# Shaping a minibinder for translation initiation factor IF-3

The starting design is an 87-residue minibinder set against IF-3 from Candidatus Dojkabacteria, possibly just one domain of that protein.

Starting binder: GEEEEEEEEEEEAFRNFRKMIRAALKFLGDESASSSVERGKSSNFDFFIRIREEDGKYLFDFSIISDDGPVEFLFSEEELREVAAAL

Target: MMVVSEEGQLGVLDKETALAKAREAGLDLVLINPQADPPVAKIVSWSKFKYEQTKKRKSQKANKSEVKEMWFKPFIEDGDLQHKLEQIKEFLKKGNKVKVTVRAKGRSPRDKMQEVMNKVIEQLAEVGEPEGLNKFEGRNIATYIKPKH

Co-folded model of the target and the binder:
Amino acid sequence: MMVVSEEGQLGVLDKETALAKAREAGLDLVLINPQADPPVAKIVSWSKFKYEQTKKRKSQKANKSEVKEMWFKPFIEDGDLQHKLEQIKEFLKKGNKVKVTVRAKGRSPRDKMQEVMNKVIEQLAEVGEPEGLNKFEGRNIATYIKPKH
Amino acid sequence: GEEEEEEEEEEEAFRNFRKMIRAALKFLGDESASSSVERGKSSNFDFFIRIREEDGKYLFDFSIISDDGPVEFLFSEEELREVAAAL
Repeated sequence: MMVVSEEGQLGVLDKETALAKAREAGLDLVLINPQADPPVAKIVSWSKFKYEQTKKRKSQKANKSEVKEMWFKPFIEDGDLQHKLEQIKEFLKKGNKVKVTVRAKGRSPRDKMQEVMNKVIEQLAEVGEPEGLNKFEGRNIATYIKPKH
Repeated sequence: GEEEEEEEEEEEAFRNFRKMIRAALKFLGDESASSSVERGKSSNFDFFIRIREEDGKYLFDFSIISDDGPVEFLFSEEELREVAAAL
């Protein structure tokens, strides 16, 4: 596993060596990215780490719960579509959640509104993914797109 | 609506739980548990595992950092394997 500390990277260590180093430091061995290859572990105080991660998540949620909203017309021209997609990509790269709304005007067909939504989701696939199913808000259709990574 | 959101959250929590179990089994050297579902999946959950050794056996403290604070579990090696067998 790759082992790091607050003082720097210790390198790839086996589990027995990693535990021994944590014990020598009077700290804990915490898997912070167990899905990586190799898995990433940190030598840190468990209680301090949990507190900092809880605090970080609340701060990130406040940032990401500042939801940016982008509106699309059902028959949006491609130039306008690409401009809005670039803005959404920037928001997603900054860690903001984006509410994408296809705004009905008059008797816009729901199939066309869904086509625009699907096109938006498809073109954002590398930087974001939909948080759930499309939702109708009155005559509008909306979904939330969360950042990847 | 709300029922759909609750179902989605429930599925995500179950996936997180499976991922935690698999990560701990991978640490123990169980490679069959490490090969599954993967990386192509974006996740908006955080989980962390403290690994302890007591009397020559490993203990696993799981922490899922949620909107309501951390949700914590403690598993022994035996409990971990029992839960994994039920999955």

The binder's first strand pairs with the target's strand at Leu29 and Leu31. Its first helix lies by target Lys15, Pro34 and Gln35, while its sheet faces the target helix bearing Trp46 and Arg57. All structures here are computed, and effects on binding are judged from those models rather than measured.

Edits always refer to the binder. Each variant is built on, and compared with, the best so far, called the working design.

## 1. What do A23R, Y58H and D67Q do?

Binder Ala23 rests on target Pro34, Tyr58 on target Leu19, and Asp67 forms salt bridges with target Arg57 and Lys61. The variant is predicted to weaken binding and is dropped. No reliable pose emerges, though a neutral glutamine would forfeit both salt bridges.

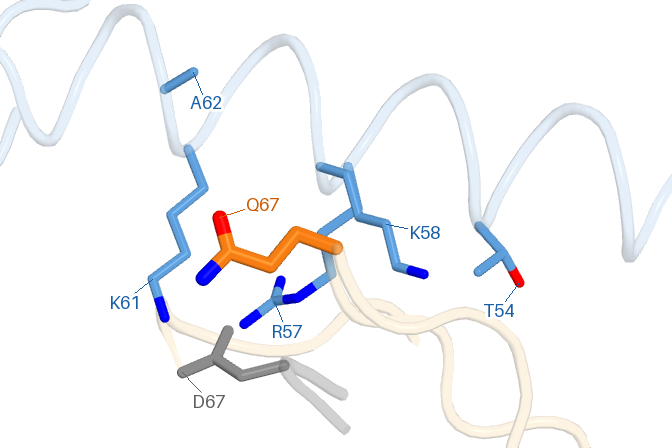
D67Q overlaid on the earlier pose near target Arg57 and Lys61, with the old side chain gray, the new orange and target residues blue. Only one of the repeated predictions is pictured each time, with dashes for its possible hydrogen bonds; the text follows the consensus of the predictions, so the two can differ.

## 2. How do E8D, F27R and F48R fare?

Binder Glu8 has no lasting contact, Phe27 touches target Met1 and Lys15, and Phe48 nestles among target Ile32, Trp46, Phe49 and Gln53. These edits are predicted to diminish binding sharply. The pose is uncertain, but charged arginines probably suit these largely nonpolar sites poorly.

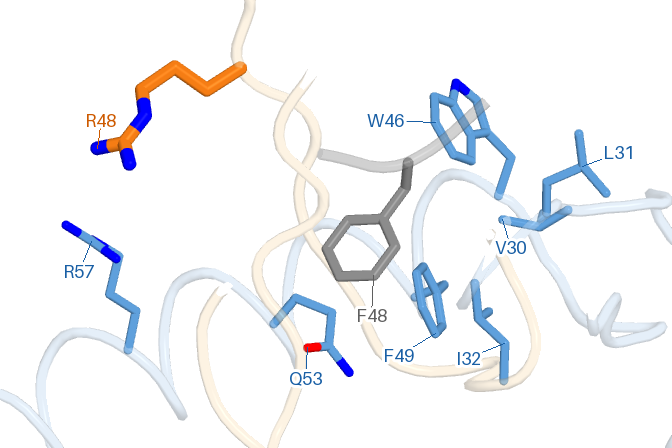
F48R overlaid on the earlier pose near target Ile32, Trp46 and Phe49.

## 3. What follows from K19I and S63A?

Binder Lys19 lies against target Gln35, and Ser63 against target Trp46 and Lys50. The pair is predicted to boost binding and enters the working design. Both keep their partners as the pose shifts: binder Pro70 reaches target Lys50, while binder Ile51 slips off target Leu31. Alanine may suit the tryptophan better than a polar serine does.

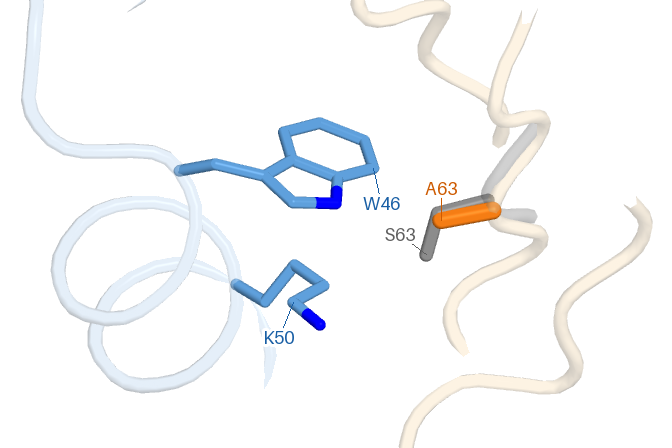
S63A beside target Trp46 and Lys50, with the old binder overlaid on the new pose.

## 4. What about S32E, R39T and I51V?

Binder Ser32 and Arg39 lack stable contacts, while Ile51 pairs backbone to backbone with target Leu29. Together the edits are predicted to strengthen binding greatly, and all are kept. Val51 retains the pairing and restores packing on target Leu31. Thr39 grazes target Gln35, which gains backbone hydrogen bonds from binder Gly40 and Ser42. Either the strand or the loop could explain the gain.

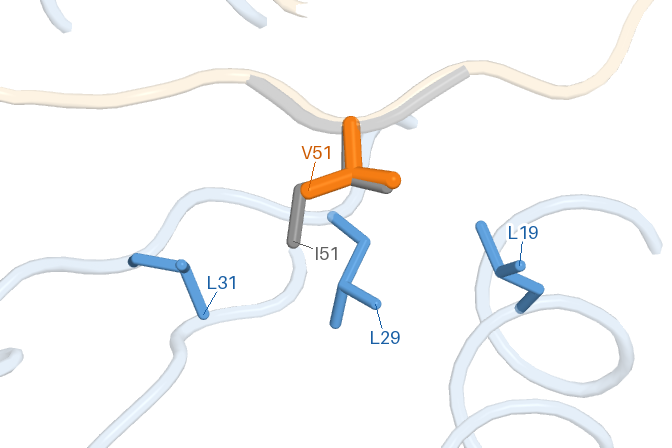
I51V beside target Leu19, Leu29 and Leu31.

## 5. Where do F48V and R50E lead?

Binder Phe48 covers the patch around target Trp46, and Arg50 forms a salt bridge with target Asp28. This variant is predicted to weaken binding severely. Val48 picks up target Val30 but loses Gln53, and Glu50 brings a negative charge next to Asp28. Repulsion and a smaller nonpolar surface are both plausible causes.

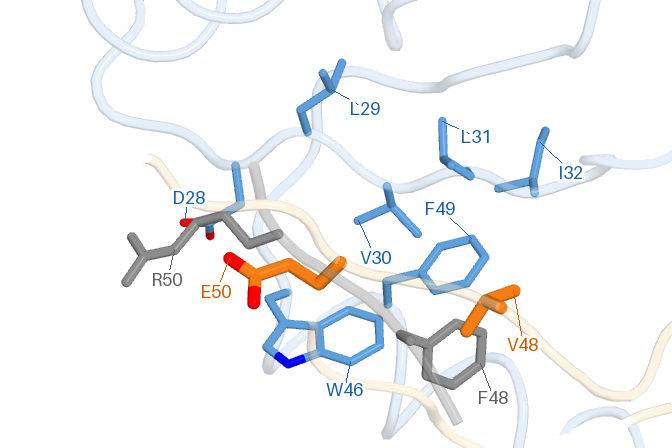
F48V and R50E near target Asp28, Val30 and Trp46.

## 6. How do F27A, I49F and R50Y play out?

Binder Phe27 meets target Met1 and Lys15, Ile49 pairs with target Leu31, and Arg50 touches target Asp28 and Trp46. The trio is predicted to diminish binding greatly. With no dependable pose, the missing ring at 27 and missing charge at 50 remain only suspects.

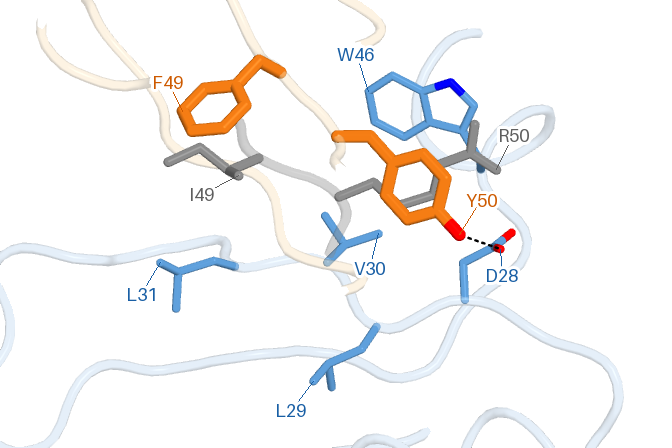
R50Y and I49F near target Asp28, Leu31 and Trp46.

## 7. What comes of E5R, I49F and S66D?

Binder Glu5 has no regular partner, Ile49 sits on target Leu31, and Ser66 brushes target Thr54 and Arg57. The set is predicted to weaken binding. The new phenylalanine preserves the strand pairing and Asp66 still skims Arg57, but target Pro34 trades binder Ala23 and Phe47 for other neighbours. The contacts offer no clear explanation.

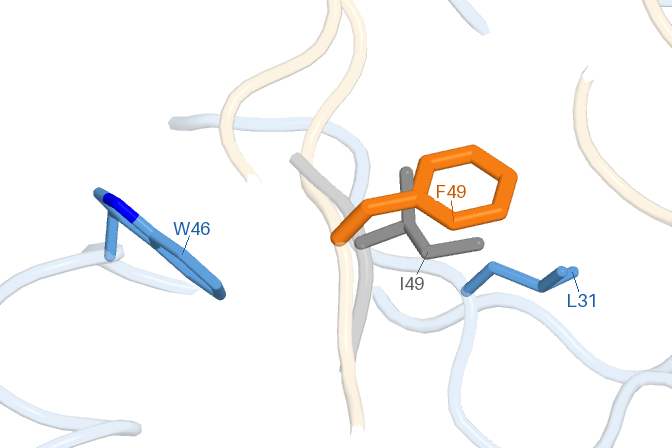
I49F beside target Leu31 and Trp46, with the old binder overlaid on the new pose.

## 8. What happens with L28F, K41S and I65L?

Binder Leu28 makes a backbone hydrogen bond to target Lys15, Lys41 grazes target Gln35, and Ile65 lies along target Gln53, Thr54 and Arg57. The combination is predicted to diminish binding steeply. The pose moves, Phe28 only brushes Lys15, and Leu65 loses Thr54. The loop's hydrogen bonds to Gln35 also vanish, which may contribute.

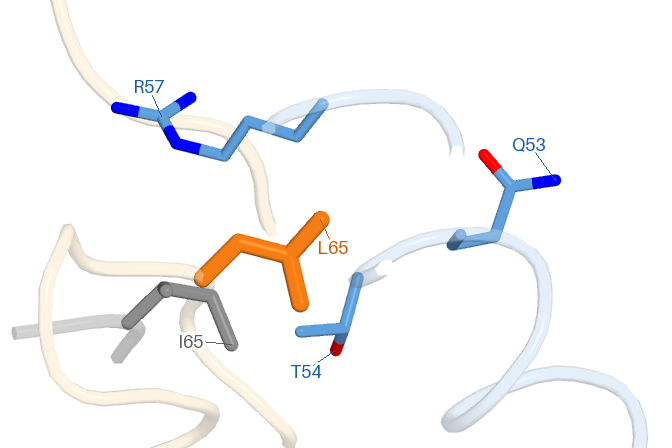
I65L beside target Gln53, Thr54 and Arg57, with the old binder overlaid on the new pose.

## 9. What effect do L28M, D46Y and A86Q have?

Binder Leu28 bonds to target Lys15, Asp46 forms a salt bridge with target Arg57, and Ala86 has no lasting contact. This variant is predicted to boost binding and becomes the working design. Met28 merely skims Lys15, but Tyr46 lies against target Lys56 and Arg57 and hydrogen-bonds to Gln60. Binder Phe27 also reaches target Leu29, and Ile65 gains a backbone hydrogen bond to Arg57. A ring resting on long basic side chains may outweigh the salt bridge, although the edit is not tested alone.

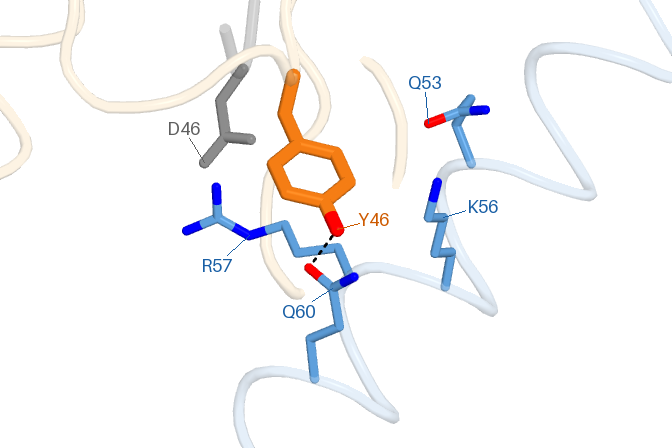
D46Y beside target Lys56, Arg57 and Gln60.

## 10. How about F27Q, R50Q and D67E?

Binder Phe27 now touches target Met1, Lys15, Leu19 and Leu29, while Arg50 and Asp67 hold salt bridges. The edits are predicted to weaken binding drastically. Gln27 leaves that site for target Pro39, Gln50 keeps a hydrogen bond to target Asp28 without the charge pairing, and Glu67 forms neither bridge to target Arg57 or Lys61. These losses probably add up.

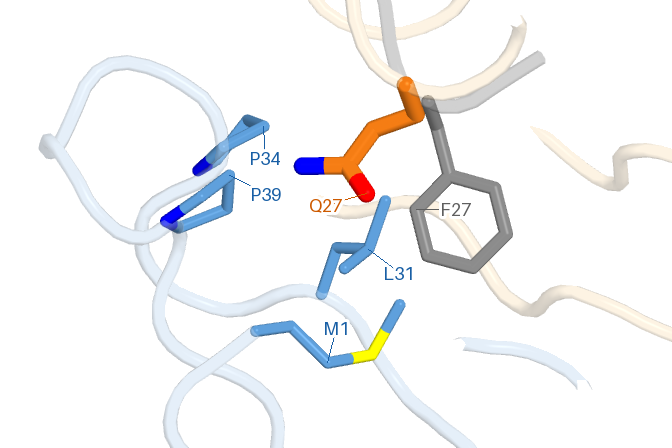
F27Q near target Met1, Leu31 and Pro39, with the old binder overlaid on the new pose.

## 11. What do N44R and I65V bring?

Binder Asn44 has no stable partner, and Ile65 touches target Gln53, Thr54 and Arg57. The pair is predicted to diminish binding. Val65 keeps the same partners and Arg44 only grazes Arg57, so the cause is unclear. Thinner packing or neighbouring positive charges could be responsible.

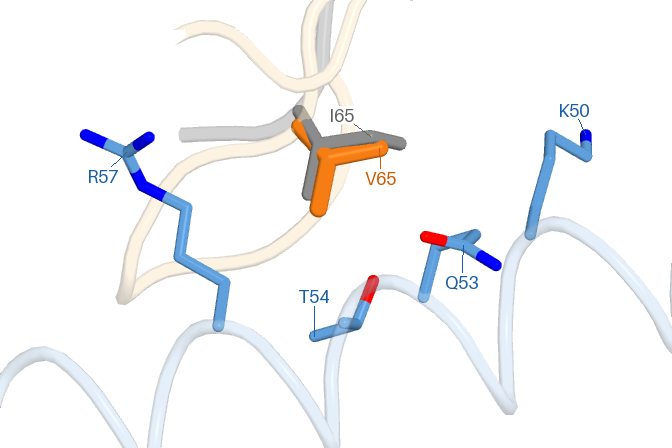
I65V beside target Gln53, Thr54 and Arg57.

## 12. How do T39Y, F48L and I49Y turn out?

Binder Thr39 brushes target Gln35, Phe48 spans target Ile32 to Gln53, and Ile49 pairs with target Leu31. The variant is predicted to weaken binding greatly. Tyr39 settles against Gln35, but Leu48 misses Ile32. Tyr49 keeps the pairing, while binder Phe47 and Val51 lose their packing, suggesting a poorer fit along the strand.

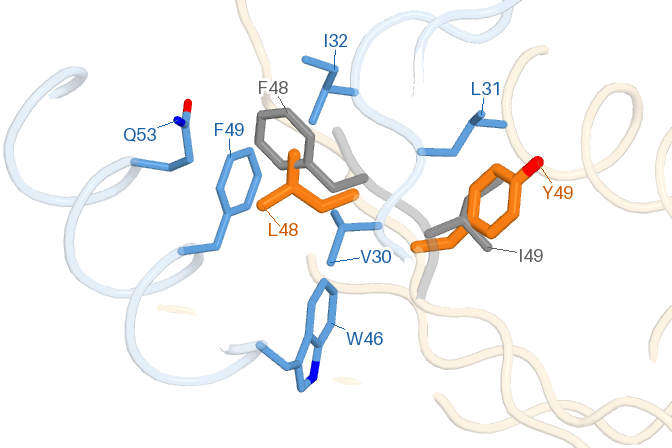
F48L and I49Y near target Leu31, Ile32 and Trp46.

## 13. What results from F27I, G40K and F48Q?

Binder Phe27 and Phe48 occupy their largely nonpolar sites, and Gly40 bonds to target Gln35. These edits are predicted to diminish binding severely. No trustworthy pose is found. Both rings are gone, and lysine may also restrict a loop that glycine lets bend.

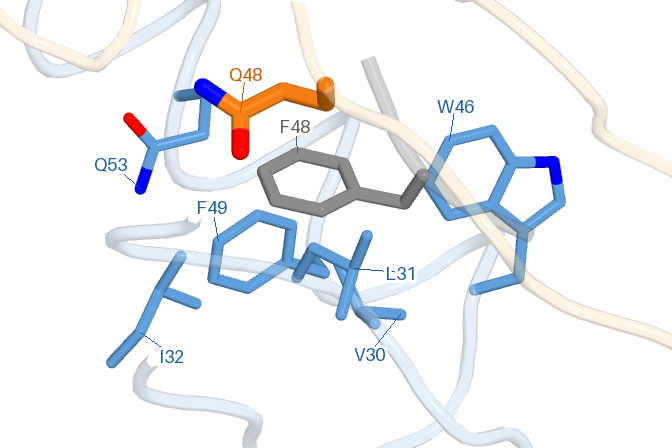
F48Q near target Ile32, Trp46 and Phe49.

## 14. Where do E2R, E9L and F27I take the design?

Binder Glu2 lacks a steady partner, Glu9 grazes target Lys61, and Phe27 sits by target Lys15. The set is predicted to weaken binding sharply. Arg2 and Leu9 make no lasting contact. Ile27 reaches target Leu31 but gives up Leu19, Leu29 and the hydrogen bond to Lys15, suggesting that nonpolar character alone cannot replace the ring.

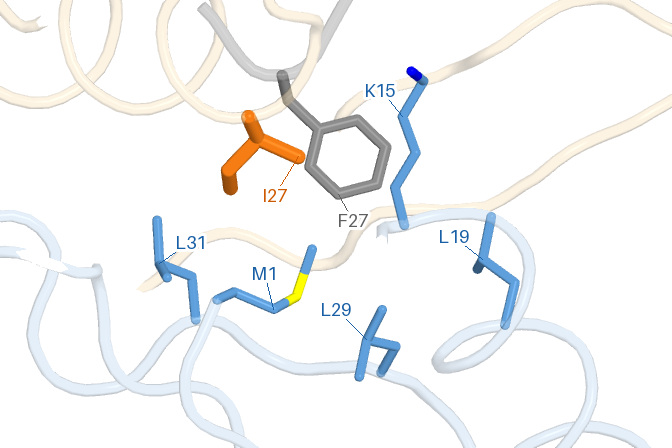
F27I among target Lys15, Leu19, Leu29 and Leu31.

## 15. What do M28L, I65V and E72D change?

Binder Met28 skims target Lys15, Ile65 lines the target helix, and Glu72 forms a salt bridge with target Lys50. The trio is predicted to diminish binding greatly. In a shifted pose, Leu28 regains its bond to Lys15, but Val65 loses target Thr54 and its hydrogen bond to Arg57. Asp72 bridges target Lys50 and Lys68 yet approaches negatively charged target Glu66, which may be costly.

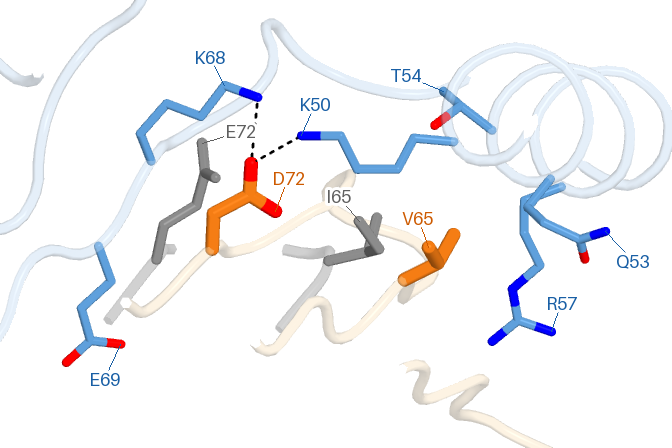
I65V and E72D near target Lys50, Arg57 and Lys68, with the old binder overlaid on the new pose.

## 16. What is the effect of N44R and Y46D?

Binder Asn44 has no regular contact, while Tyr46 touches target Lys56, Arg57 and Gln60. The pair is predicted to weaken binding markedly. Arg44 makes a backbone hydrogen bond to Arg57, and Asp46 recovers its salt bridge but loses Lys56 and Gln60. The drop is larger than with N44R and I65V, consistent with the tyrosine being valuable.

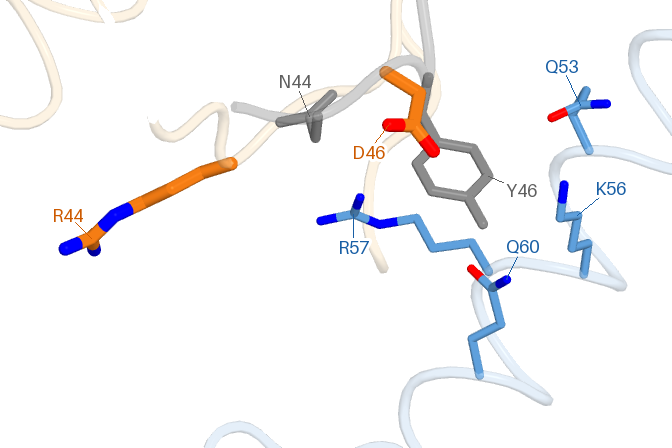
Y46D and N44R near target Lys56, Arg57 and Gln60.

## The resulting design

The best design is variant 9, carrying K19I, L28M, S32E, R39T, D46Y, I51V, S63A and A86Q. Its interface is modelled with confidence, and it is predicted to bind far more strongly than the start.

Final binder: GEEEEEEEEEEEAFRNFRIMIRAALKFMGDEEASSSVETGKSSNFYFFIRVREEDGKYLFDFAIISDDGPVEFLFSEEELREVAAQL

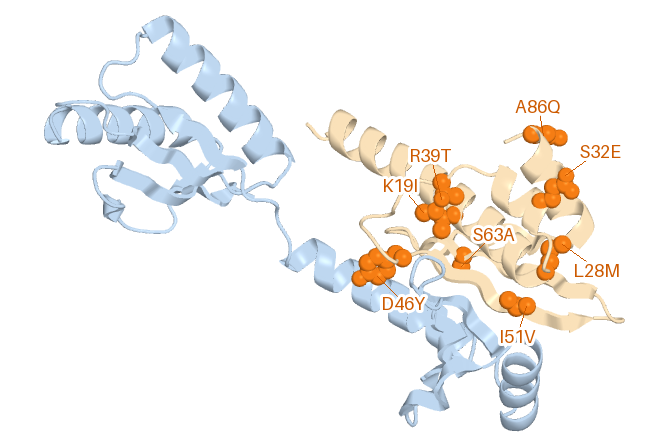
The whole final complex, with the target pale blue, the binder pale orange and changed side chains as orange spheres.

## What this target wants

Since edits come in groups, preferences at single positions are inferences. The predictions favor a binder strand paired with target Leu29 and Leu31 through β-branched Ile49 and Val51. They also favor three aromatic binder residues: Phe27 by target Met1, Lys15 and Leu19, Phe48 on the target's Ile32, Trp46 and Phe49, and Tyr46 along target Lys56 and Arg57.

Around that core, they favor small Ala63 against target Trp46, Ile65 along the same helix, and a Gly40 to Ser42 loop that hydrogen-bonds to target Gln35. Charges are best matched, with binder Arg50 facing target Asp28, binder Asp67 facing target Arg57 and Lys61, and binder Glu72 facing target Lys50.

The models argue against replacing either phenylalanine, putting a ring at binder position 49, reshaping Ile65, or altering those salt bridges, even with a side chain of the same charge.